Client: The target is a bacterial DUF2892 family protein: MLHAEDRTSRDRVRHSTAPKVNREIDRQTNSNIRRYANSNEEVINRRIAELDQEWDIERVLEANASTLALTGLLLGLTVNRKWLALPTVVLSFLLQHSLQGWCPPLPLFRRLGVRTRGEIDREKYELKALLEGR

The starting nanobody, numbered sequentially along its chain, is: QVQLVESGGGLVQAGGSLRLSCAASGYTDSIRLMGWYRQAPGKERELVAGILLSSDVTYYADSVKGRFTISRDNAKNTVYLQMNSLKPEDTAVYYCAAYVYDPGFQRYWGQGTQVTVSS

The predicted pose of the binder on its target:
Amino acid sequence: MLHAEDRTSRDRVRHSTAPKVNREIDRQTNSNIRRYANSNEEVINRRIAELDQEWDIERVLEANASTLALTGLLLGLTVNRKWLALPTVVLSFLLQHSLQGWCPPLPLFRRLGVRTRGEIDREKYELKALLEGR
Amino acid sequence: QVQLVESGGGLVQAGGSLRLSCAASGYTDSIRLMGWYRQAPGKERELVAGILLSSDVTYYADSVKGRFTISRDNAKNTVYLQMNSLKPEDTAVYYCAAYVYDPGFQRYWGQGTQVTVSS
């Protein structure tokens, strides 16, 4: 099971994110938990299902990079070979993220509120605890 | 293993106040929720108050809202229940509970502390 301190210390994305952005993400997570705190079990279970479907930052980066790389590859093969620069740059950023936990698009997605799986799971497990404790 | 020790119970007159403490020891860093329950003789154990440890969200039974306050001290792994404006109906054994997530929730109970409110 996830130990909050150990898992948080391993979250490379949070370490690479500006503290102000992390605090806003955490504030919104706590606000969501407060909003559901007095809700019935059906509403809370529905929220938990929504959290299971929420895309984490890794999935968002992978989907974005894959889409752009495929688009650039198709254009490079059909319109102009200069479009091959797009897959090259995007895949270089994805490799950087894999190695360092940061890449140039990361600050944008984090500012938009895209959470790590650990951050999403914190909300989920606190809501589950609420249901068990009632 | 998590161990819970309650303290602060006793006899008090109606309208008085008591503060219960629950100290958690052992493997405490996986605790997600701590709370207080009470059981009067011949009745089922009922929720009194709870606190979610990551968010500090609190919740209360309707019968105690406005009179009881749950709080905690992160540095000491201790949860408090401040009980004000006590009524004879509040007489019960008060139990501390901790909920730990370690695939599935594991619930741990304290030994209970008697609270008696006299008229």
């Amino acid at each position: 099971m996830l130990h909050a301190e150990d898992r948080t210390s391993r979250d490379r994305v949070r370490h690479s994110t500006a503290p102000k952005v992390n605090r806003e993400i955490d504030r919104q997570t706590n606000s969501n938990i407060r909003r559901y705190a007095n809700s019935n079990e059906e509403v809370i279970n529905r929220r938990i299902a929504e959290l299971d479907q929420e895309w984490d930052i890794e999935r968002v980066l992978e989907a974005n990079a894959s889409t752009l790389a495929l688009t650039g590859l198709l254009l490079g093969l059909t319109v102009n070979r200069k479009w091959l620069a797009l897959p090259t740059v995007v895949l270089s950023f994805l490799l950087q993220h894999s190695l360092q936990g940061w890449c140039p698009p990361l600050p944008l997605f984090r500012r938009l509120g895209v959470r790590t799986r650990g951050e999403i799971d914190r909300e989920k497990y606190e809501l589950k605890a609420l249901l068990e404790g009632r | 293993q998590v161990q819970l020790v309650e303290s602060g119970g006793g006899l008090v007159q109606a309208g008085g106040s008591l503060r219960l403490s629950c100290a958690a020891s052992g493997y405490t860093d996986s605790i997600r929720l701590m709370g207080w329950y009470r059981q009067a003789p011949g009745k089922e154990r009922e929720l009194v108050a709870g606190i979610l440890l990551s968010s500090d969200v609190t919740y209360y039974a309707d019968s105690v809202k406005g009179r009881f306050t749950i709080s905690r001290d992160n540095a000491k792994n201790t949860v408090y229940l401040q009980m004000n404006s006590l009524k004879p109906e509040d007489t019960a054994v008060y139990y501390c509970a901790a909920y730990v997530y370690d695939p599935g929730f594991q619930r741990y109970w304290g030994q209970g502390t008697q609270v008696t409110v006299s008229s």

Consultant: All structures and outcomes here are computed rather than measured, with each mutation's effect inferred from a predicted interface.

Client: Would you estimate that mutating the binder's phenylalanine 105 to glutamate improves, impairs or maintains binding?

Consultant: It likely impairs predicted binding. Phe105, in CDR3, rests against the target's Lys128, Ala129 and Glu132, whereas the glutamate variant has no reliable placement. It probably suffers from losing a broad nonpolar surface and bringing a negative charge near the target's Glu132.

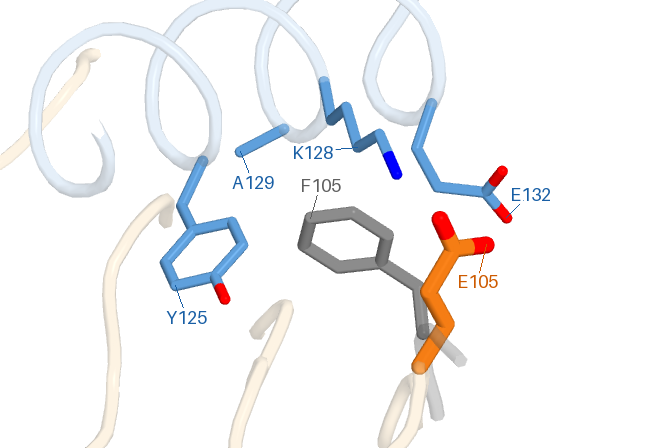
Phenylalanine 105 to glutamate, with the old side chain gray, the new one orange, and target residues Tyr125, Lys128, Ala129 and Glu132 blue. Each close-up shows one of several predicted models, with close polar atoms joined by dashes; the description keeps to bonds found in a majority of the models.

Client: Is the interaction likely to be reinforced by phenylalanine 105 to tryptophan with glutamine 106 to histidine?

Consultant: Yes, greatly reinforced in the prediction, and this becomes the incumbent, the design that later mutations build on. Trp105 covers the same three target residues, perhaps more fully with its larger ring. Position 106 makes no steady contact before or after, and the binder's Ser54 loses one hydrogen bond to the target's Glu126. Since the mutations come together, neither can take the credit alone.

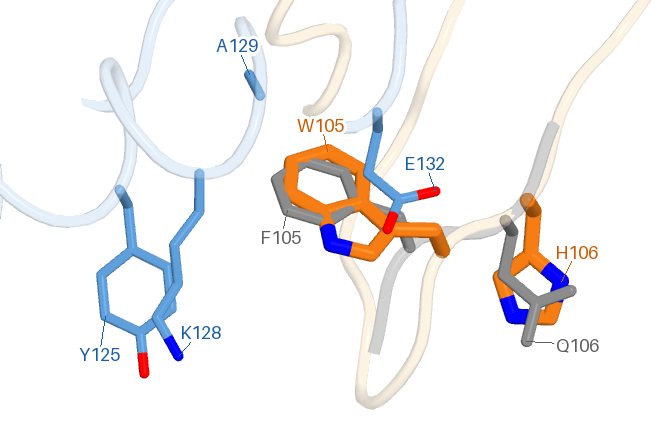
Phenylalanine 105 to tryptophan and glutamine 106 to histidine, with target Lys128, Ala129 and Glu132.

Client: Hypothetically, would glycine 104 to glutamate make binding worse or better?

Consultant: Far worse, as modelled. Neither residue at this CDR3 position steadily touches the target, though the binder's Ser54 loses its backbone hydrogen bond to the target's Glu126. Local contacts don't explain the drop; glycine may allow a loop shape that glutamate resists.

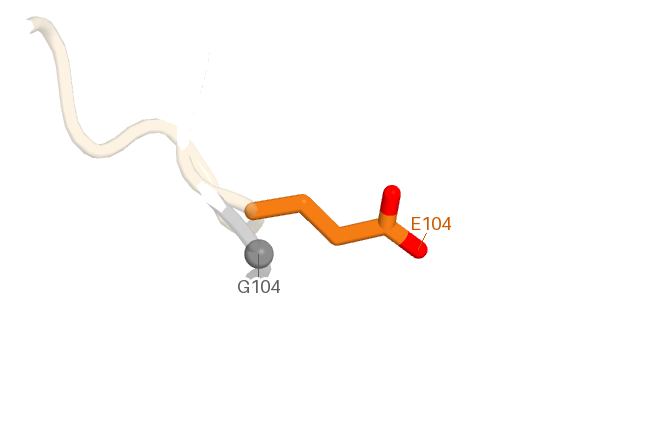
Glycine 104 to glutamate, with no target residue close enough to draw.

Client: Are serine 54 to tyrosine and tryptophan 105 to phenylalanine expected to increase affinity?

Consultant: No; little change is expected, so the incumbent stays. In CDR2, Tyr54 keeps serine's hydrogen bonds to the target's Arg122 and Glu126 and adds packing against that arginine. Phe105 meets the same residues as tryptophan, and the binder's Asn77 gains contact with the target's Met1. A gain at one position could offset a loss at the other, or both could be neutral.

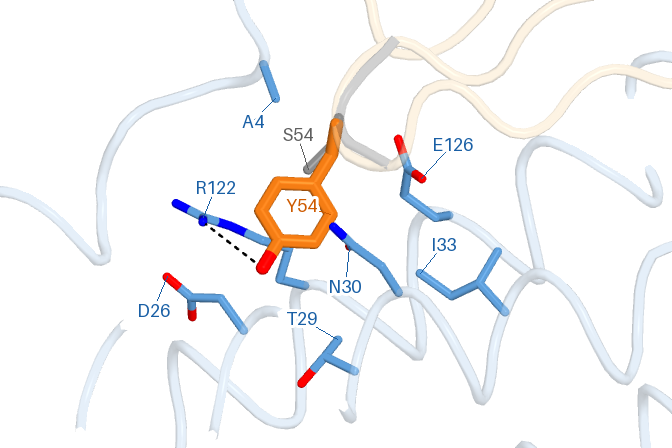
Serine 54 to tyrosine, with target residues including Arg122 and Glu126.

Client: With leucine 52 to valine and leucine 53 to methionine, is binding tightened or loosened?

Consultant: Greatly loosened, by the look of the prediction. In the incumbent's CDR2, Leu52 lies against the target's Glu126, Ala129 and Leu130, and Leu53 against the target's Leu2. The variant cannot be placed with confidence. Valine may be too short to fill leucine's space, but the methionine could also contribute.

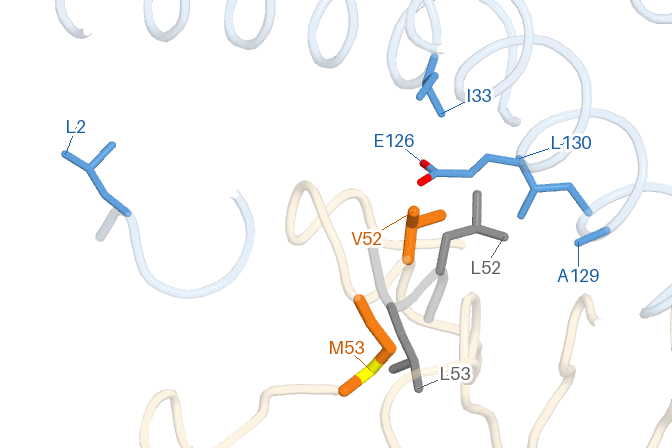
Leucine 52 to valine and leucine 53 to methionine, with target Leu2, Glu126, Ala129 and Leu130.

Client: Does arginine 32 to serine do anything to binding at all?

Consultant: Not really; it is predicted to be about neutral and is not kept. Arg32, in CDR1, only grazes the target's Glu126 and Ala129, and serine does likewise. The long, charged side chain apparently adds little here.

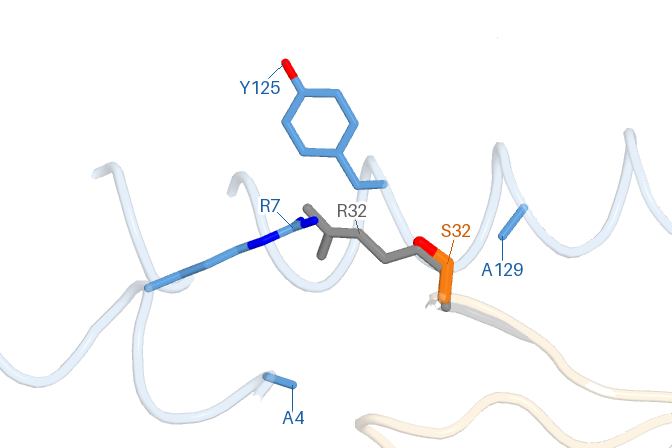
Arginine 32 to serine, with target Ala4, Arg7, Tyr125 and Ala129.

Client: What is your estimate for serine 55 to threonine: binding improved, impaired or maintained?

Consultant: Severely impaired, the prediction says. Ser55, in CDR2, sits against the target's Asn30 and hydrogen-bonds to its Glu126 through both backbone and side chain. Threonine retains a hydroxyl yet yields no dependable pose, suggesting that its extra methyl group disturbs a closely fitted site.

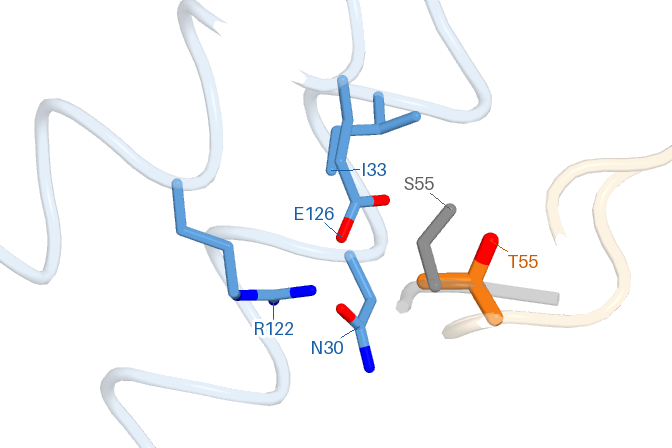
Serine 55 to threonine, with target Asn30, Ile33, Arg122 and Glu126.

Client: Are leucine 52 to asparagine and serine 54 to histidine likely to reinforce the interaction?

Consultant: No, they are predicted to undermine it badly. The incumbent's Leu52 packing and Ser54 hydrogen bonds give way to an uncertain arrangement. A polar amide is plausibly a poor partner for the target's nonpolar Ala129 and Leu130, although this step doesn't separate its effect from the histidine's.

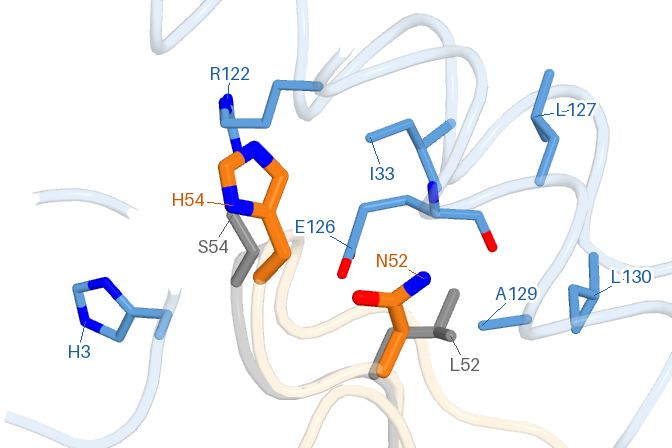
Leucine 52 to asparagine and serine 54 to histidine, laid onto the earlier design's pose, with target Arg122, Glu126, Ala129 and Leu130.

Client: Would serine 55 to histidine with tyrosine 99 to phenylalanine make a worse binder or a better one?

Consultant: A much worse one, as computed. Tyr99, in CDR3, ordinarily leans on the target's Glu132 and Gly133, but this variant finds no convincing position. Histidine may be too bulky to reproduce serine's bonds to the target's Glu126. What losing the tyrosine hydroxyl costs remains unclear.

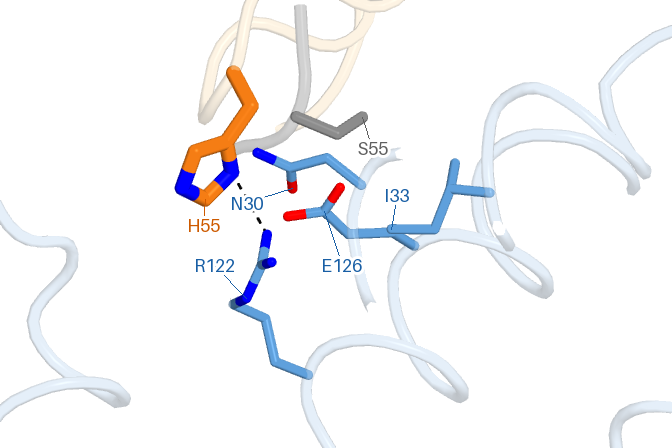
Serine 55 to histidine, with target Asn30, Ile33, Arg122 and Glu126.

Client: Is serine 55 to proline expected to raise affinity?

Consultant: No; a large decrease is expected, with no trustworthy pose. Proline has neither a hydroxyl nor a backbone amide hydrogen, so it presumably forfeits both hydrogen bonds to the target's Glu126 while also constraining the loop.

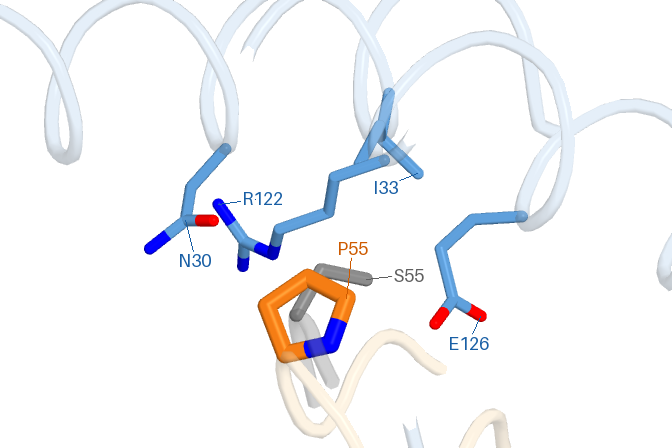
Serine 55 to proline, with target Asn30, Ile33, Arg122 and Glu126.

Client: Does leucine 33 to isoleucine tighten binding or loosen it?

Consultant: It loosens it sharply, going by the prediction. Leu33, in CDR1, nestles against the target's Ala129 and Gly133, while isoleucine leaves the docking uncertain. The two are equally large and similarly hydrophobic, so shape probably matters: branching next to the backbone may fit poorly against these small helix residues.

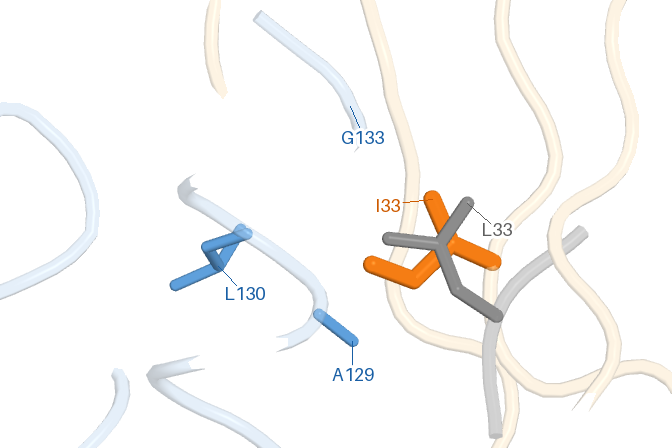
Leucine 33 to isoleucine, with target Ala129, Leu130 and Gly133.

Client: Does tyrosine 59 to glutamine have any effect on binding?

Consultant: Yes, it strengthens predicted binding and joins the incumbent. Tyr59, in CDR2, touches the target's Leu130 and Arg134; glutamine keeps only the leucine contact. Elsewhere, the binder's Asp29 gains a backbone hydrogen bond with the target's Glu5, and the binder's Asn77 meets the target's Met1, while binder residues Leu33, Leu52 and Ser54 each lose a contact. These mixed changes don't clearly explain the gain.

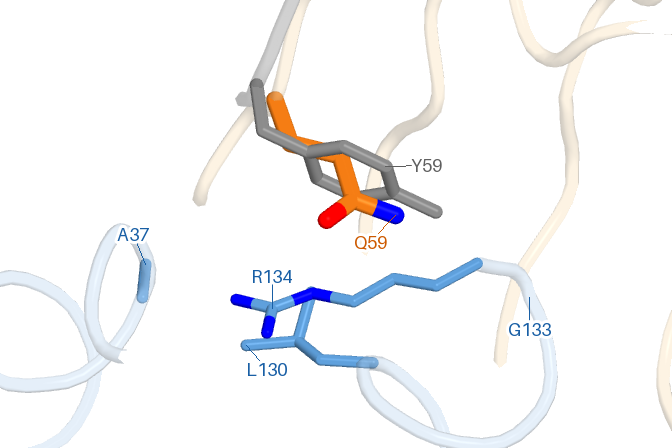
Tyrosine 59 to glutamine, with target Ala37, Leu130, Gly133 and Arg134.

Client: Should arginine 32 to methionine with serine 54 to arginine improve, impair or maintain binding?

Consultant: They likely improve modelled binding, and both are carried forward. The old residues only brush the target. Now the pose shifts: Met32 settles against the target's Tyr125, Glu126 and Ala129, and Arg54 lies along the target's Arg122 despite their like charges. The binder's Gln59 gains a hydrogen bond to the backbone of the target's Leu130, while contacts with the target's Leu2 and Glu5 disappear. Fuller packing on the helix may outweigh the repulsion, but neither mutation is isolated.

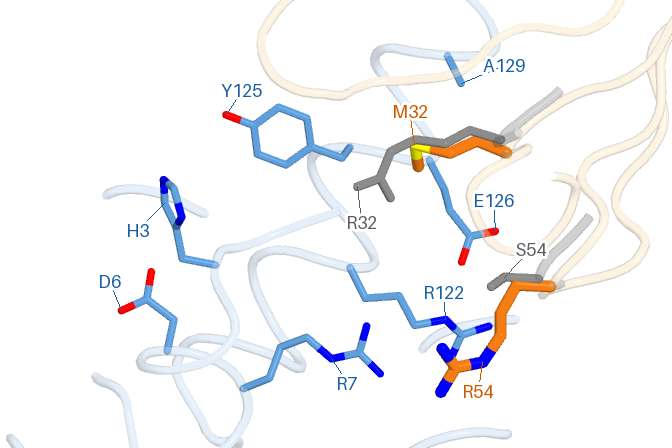
Arginine 32 to methionine and serine 54 to arginine, with target Arg122, Tyr125, Glu126 and Ala129.

Client: Is the interaction likely to be reinforced by leucine 33 to proline and tyrosine 99 to arginine?

Consultant: No, it is heavily undermined in the prediction. Pro33 still touches the target's Ala129, and Arg99 trades tyrosine's packing for a salt bridge with the target's Glu132. However, the pose moves. Despite some new packing, the binder's Tyr37 and Gln59 lose hydrogen bonds to the target's Gly133 and Arg134, and the binder's Val57 leaves the target's Ile33. The salt bridge apparently cannot make up for the disruption.

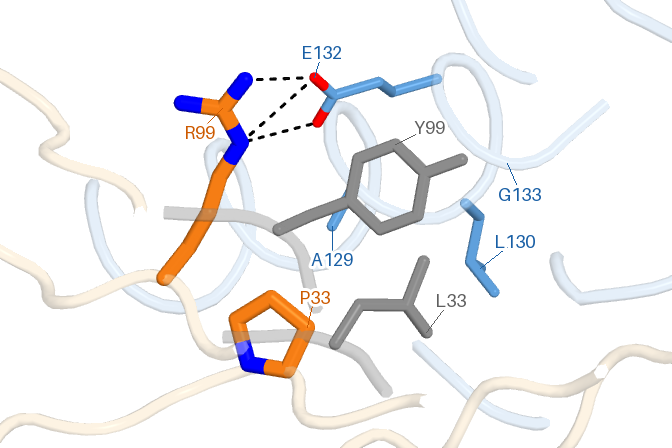
Leucine 33 to proline and tyrosine 99 to arginine, with target Ala129, Leu130, Glu132 and Gly133.

Client: Hypothetically, is binding worse or better with leucine 33 to aspartate and arginine 54 to serine?

Consultant: Far worse, by prediction. The old side chains contact the target's Ala129 and Arg122, respectively, and the variant has no credible pose. Earlier incumbents tolerate Ser54, so suspicion falls on Asp33, whose charge would be costly to bury against a nonpolar patch.

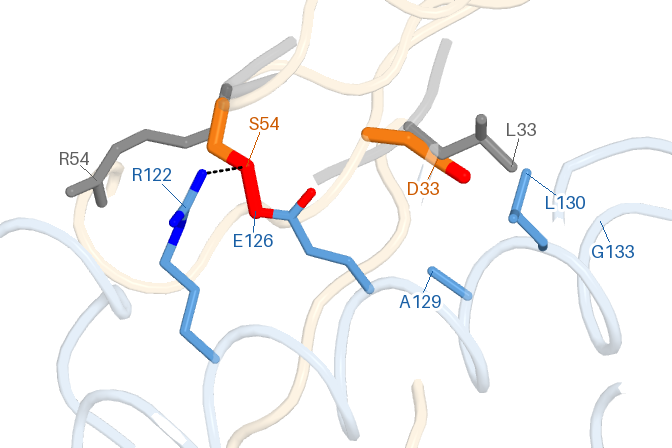
Leucine 33 to aspartate and arginine 54 to serine, with target Arg122, Glu126, Ala129 and Gly133.

Client: Would you expect higher affinity from serine 55 to tyrosine with tyrosine 101 to alanine?

Consultant: No; a steep fall is expected. Tyr55 touches the target's Asn30, Ile33 and Glu126 and makes a backbone hydrogen bond with its Arg34, but serine's bond to that glutamate is gone. In CDR3, Ala101 loses tyrosine's contact with the target's Tyr125. Either loss could outweigh the added packing.

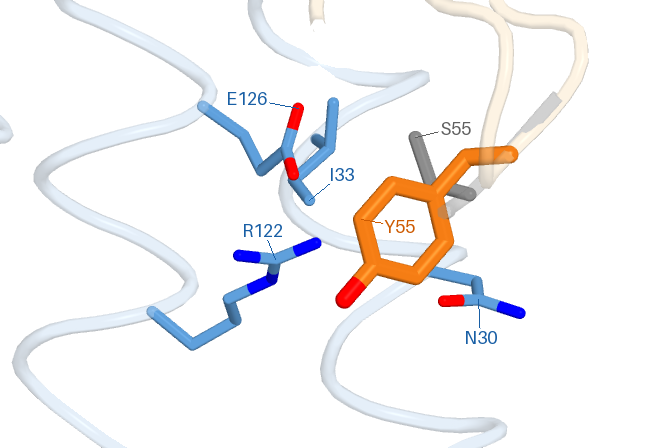
Serine 55 to tyrosine, with target Asn30, Ile33, Arg122 and Glu126.

Client: With serine 30 to aspartate and leucine 52 to tyrosine, is binding tighter or looser?

Consultant: Much looser, as modelled. Ser30, in CDR1, has no stable target contact, while Leu52 fits against the target's Glu126 and Leu130. The variant's placement is unresolved. Tyrosine may overfill leucine's space, though the added charge could matter too.

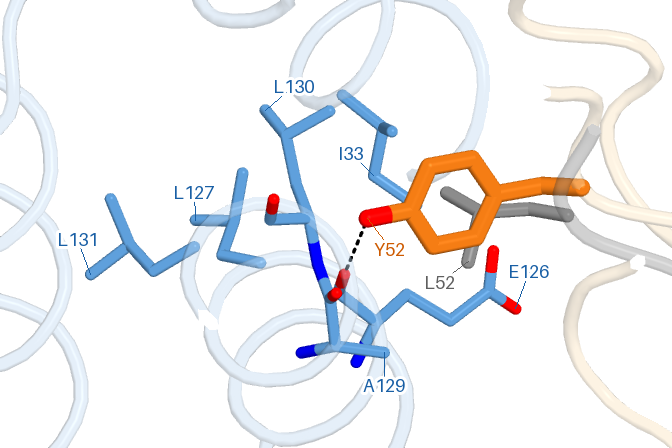
Leucine 52 to tyrosine, with target residues including Glu126, Ala129 and Leu130.

Client: Which design comes out best overall?

Consultant: The incumbent carrying Met32, Arg54, Gln59, Trp105 and His106. It has a confidently modelled interface and is predicted to bind far better than the start: QVQLVESGGGLVQAGGSLRLSCAASGYTDSIMLMGWYRQAPGKERELVAGILLRSDVTQYADSVKGRFTISRDNAKNTVYLQMNSLKPEDTAVYYCAAYVYDPGWHRYWGQGTQVTVSS

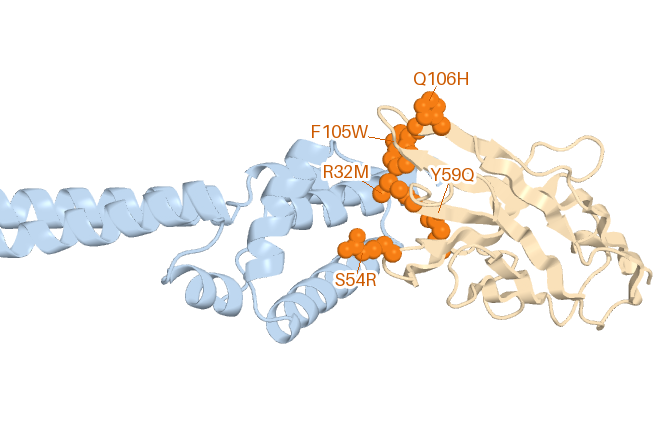
The final complex, with the target pale blue, the binder pale orange, and side chains that differ from the start as orange spheres.

Client: What does this target want from a binder?

Consultant: The predictions favor closely fitted packing along the target helix from Arg122 to Gly133. On the binder, that means leucines at 33 and 52 against the target's Ala129 and Leu130, and aromatic rings at 99, 101 and 105. They also favor a small serine at 55, hydrogen-bonded to the target's Glu126, and glycine at 104. The binder's Tyr37 and Gln59 supply hydrogen bonds near the helix's end, while its Val57 covers the target's Ile33 and Arg34.

Binder position 54 seems more permissive, and Met32 with Arg54, like Trp105 with His106, is supported as a pair. The predictions argue against glutamate at 104 or 105, and against replacing Leu33, Leu52 or Ser55. Every variant altering one of those three fares far worse, often alongside a second mutation, but even isoleucine at 33 or threonine at 55 is enough alone.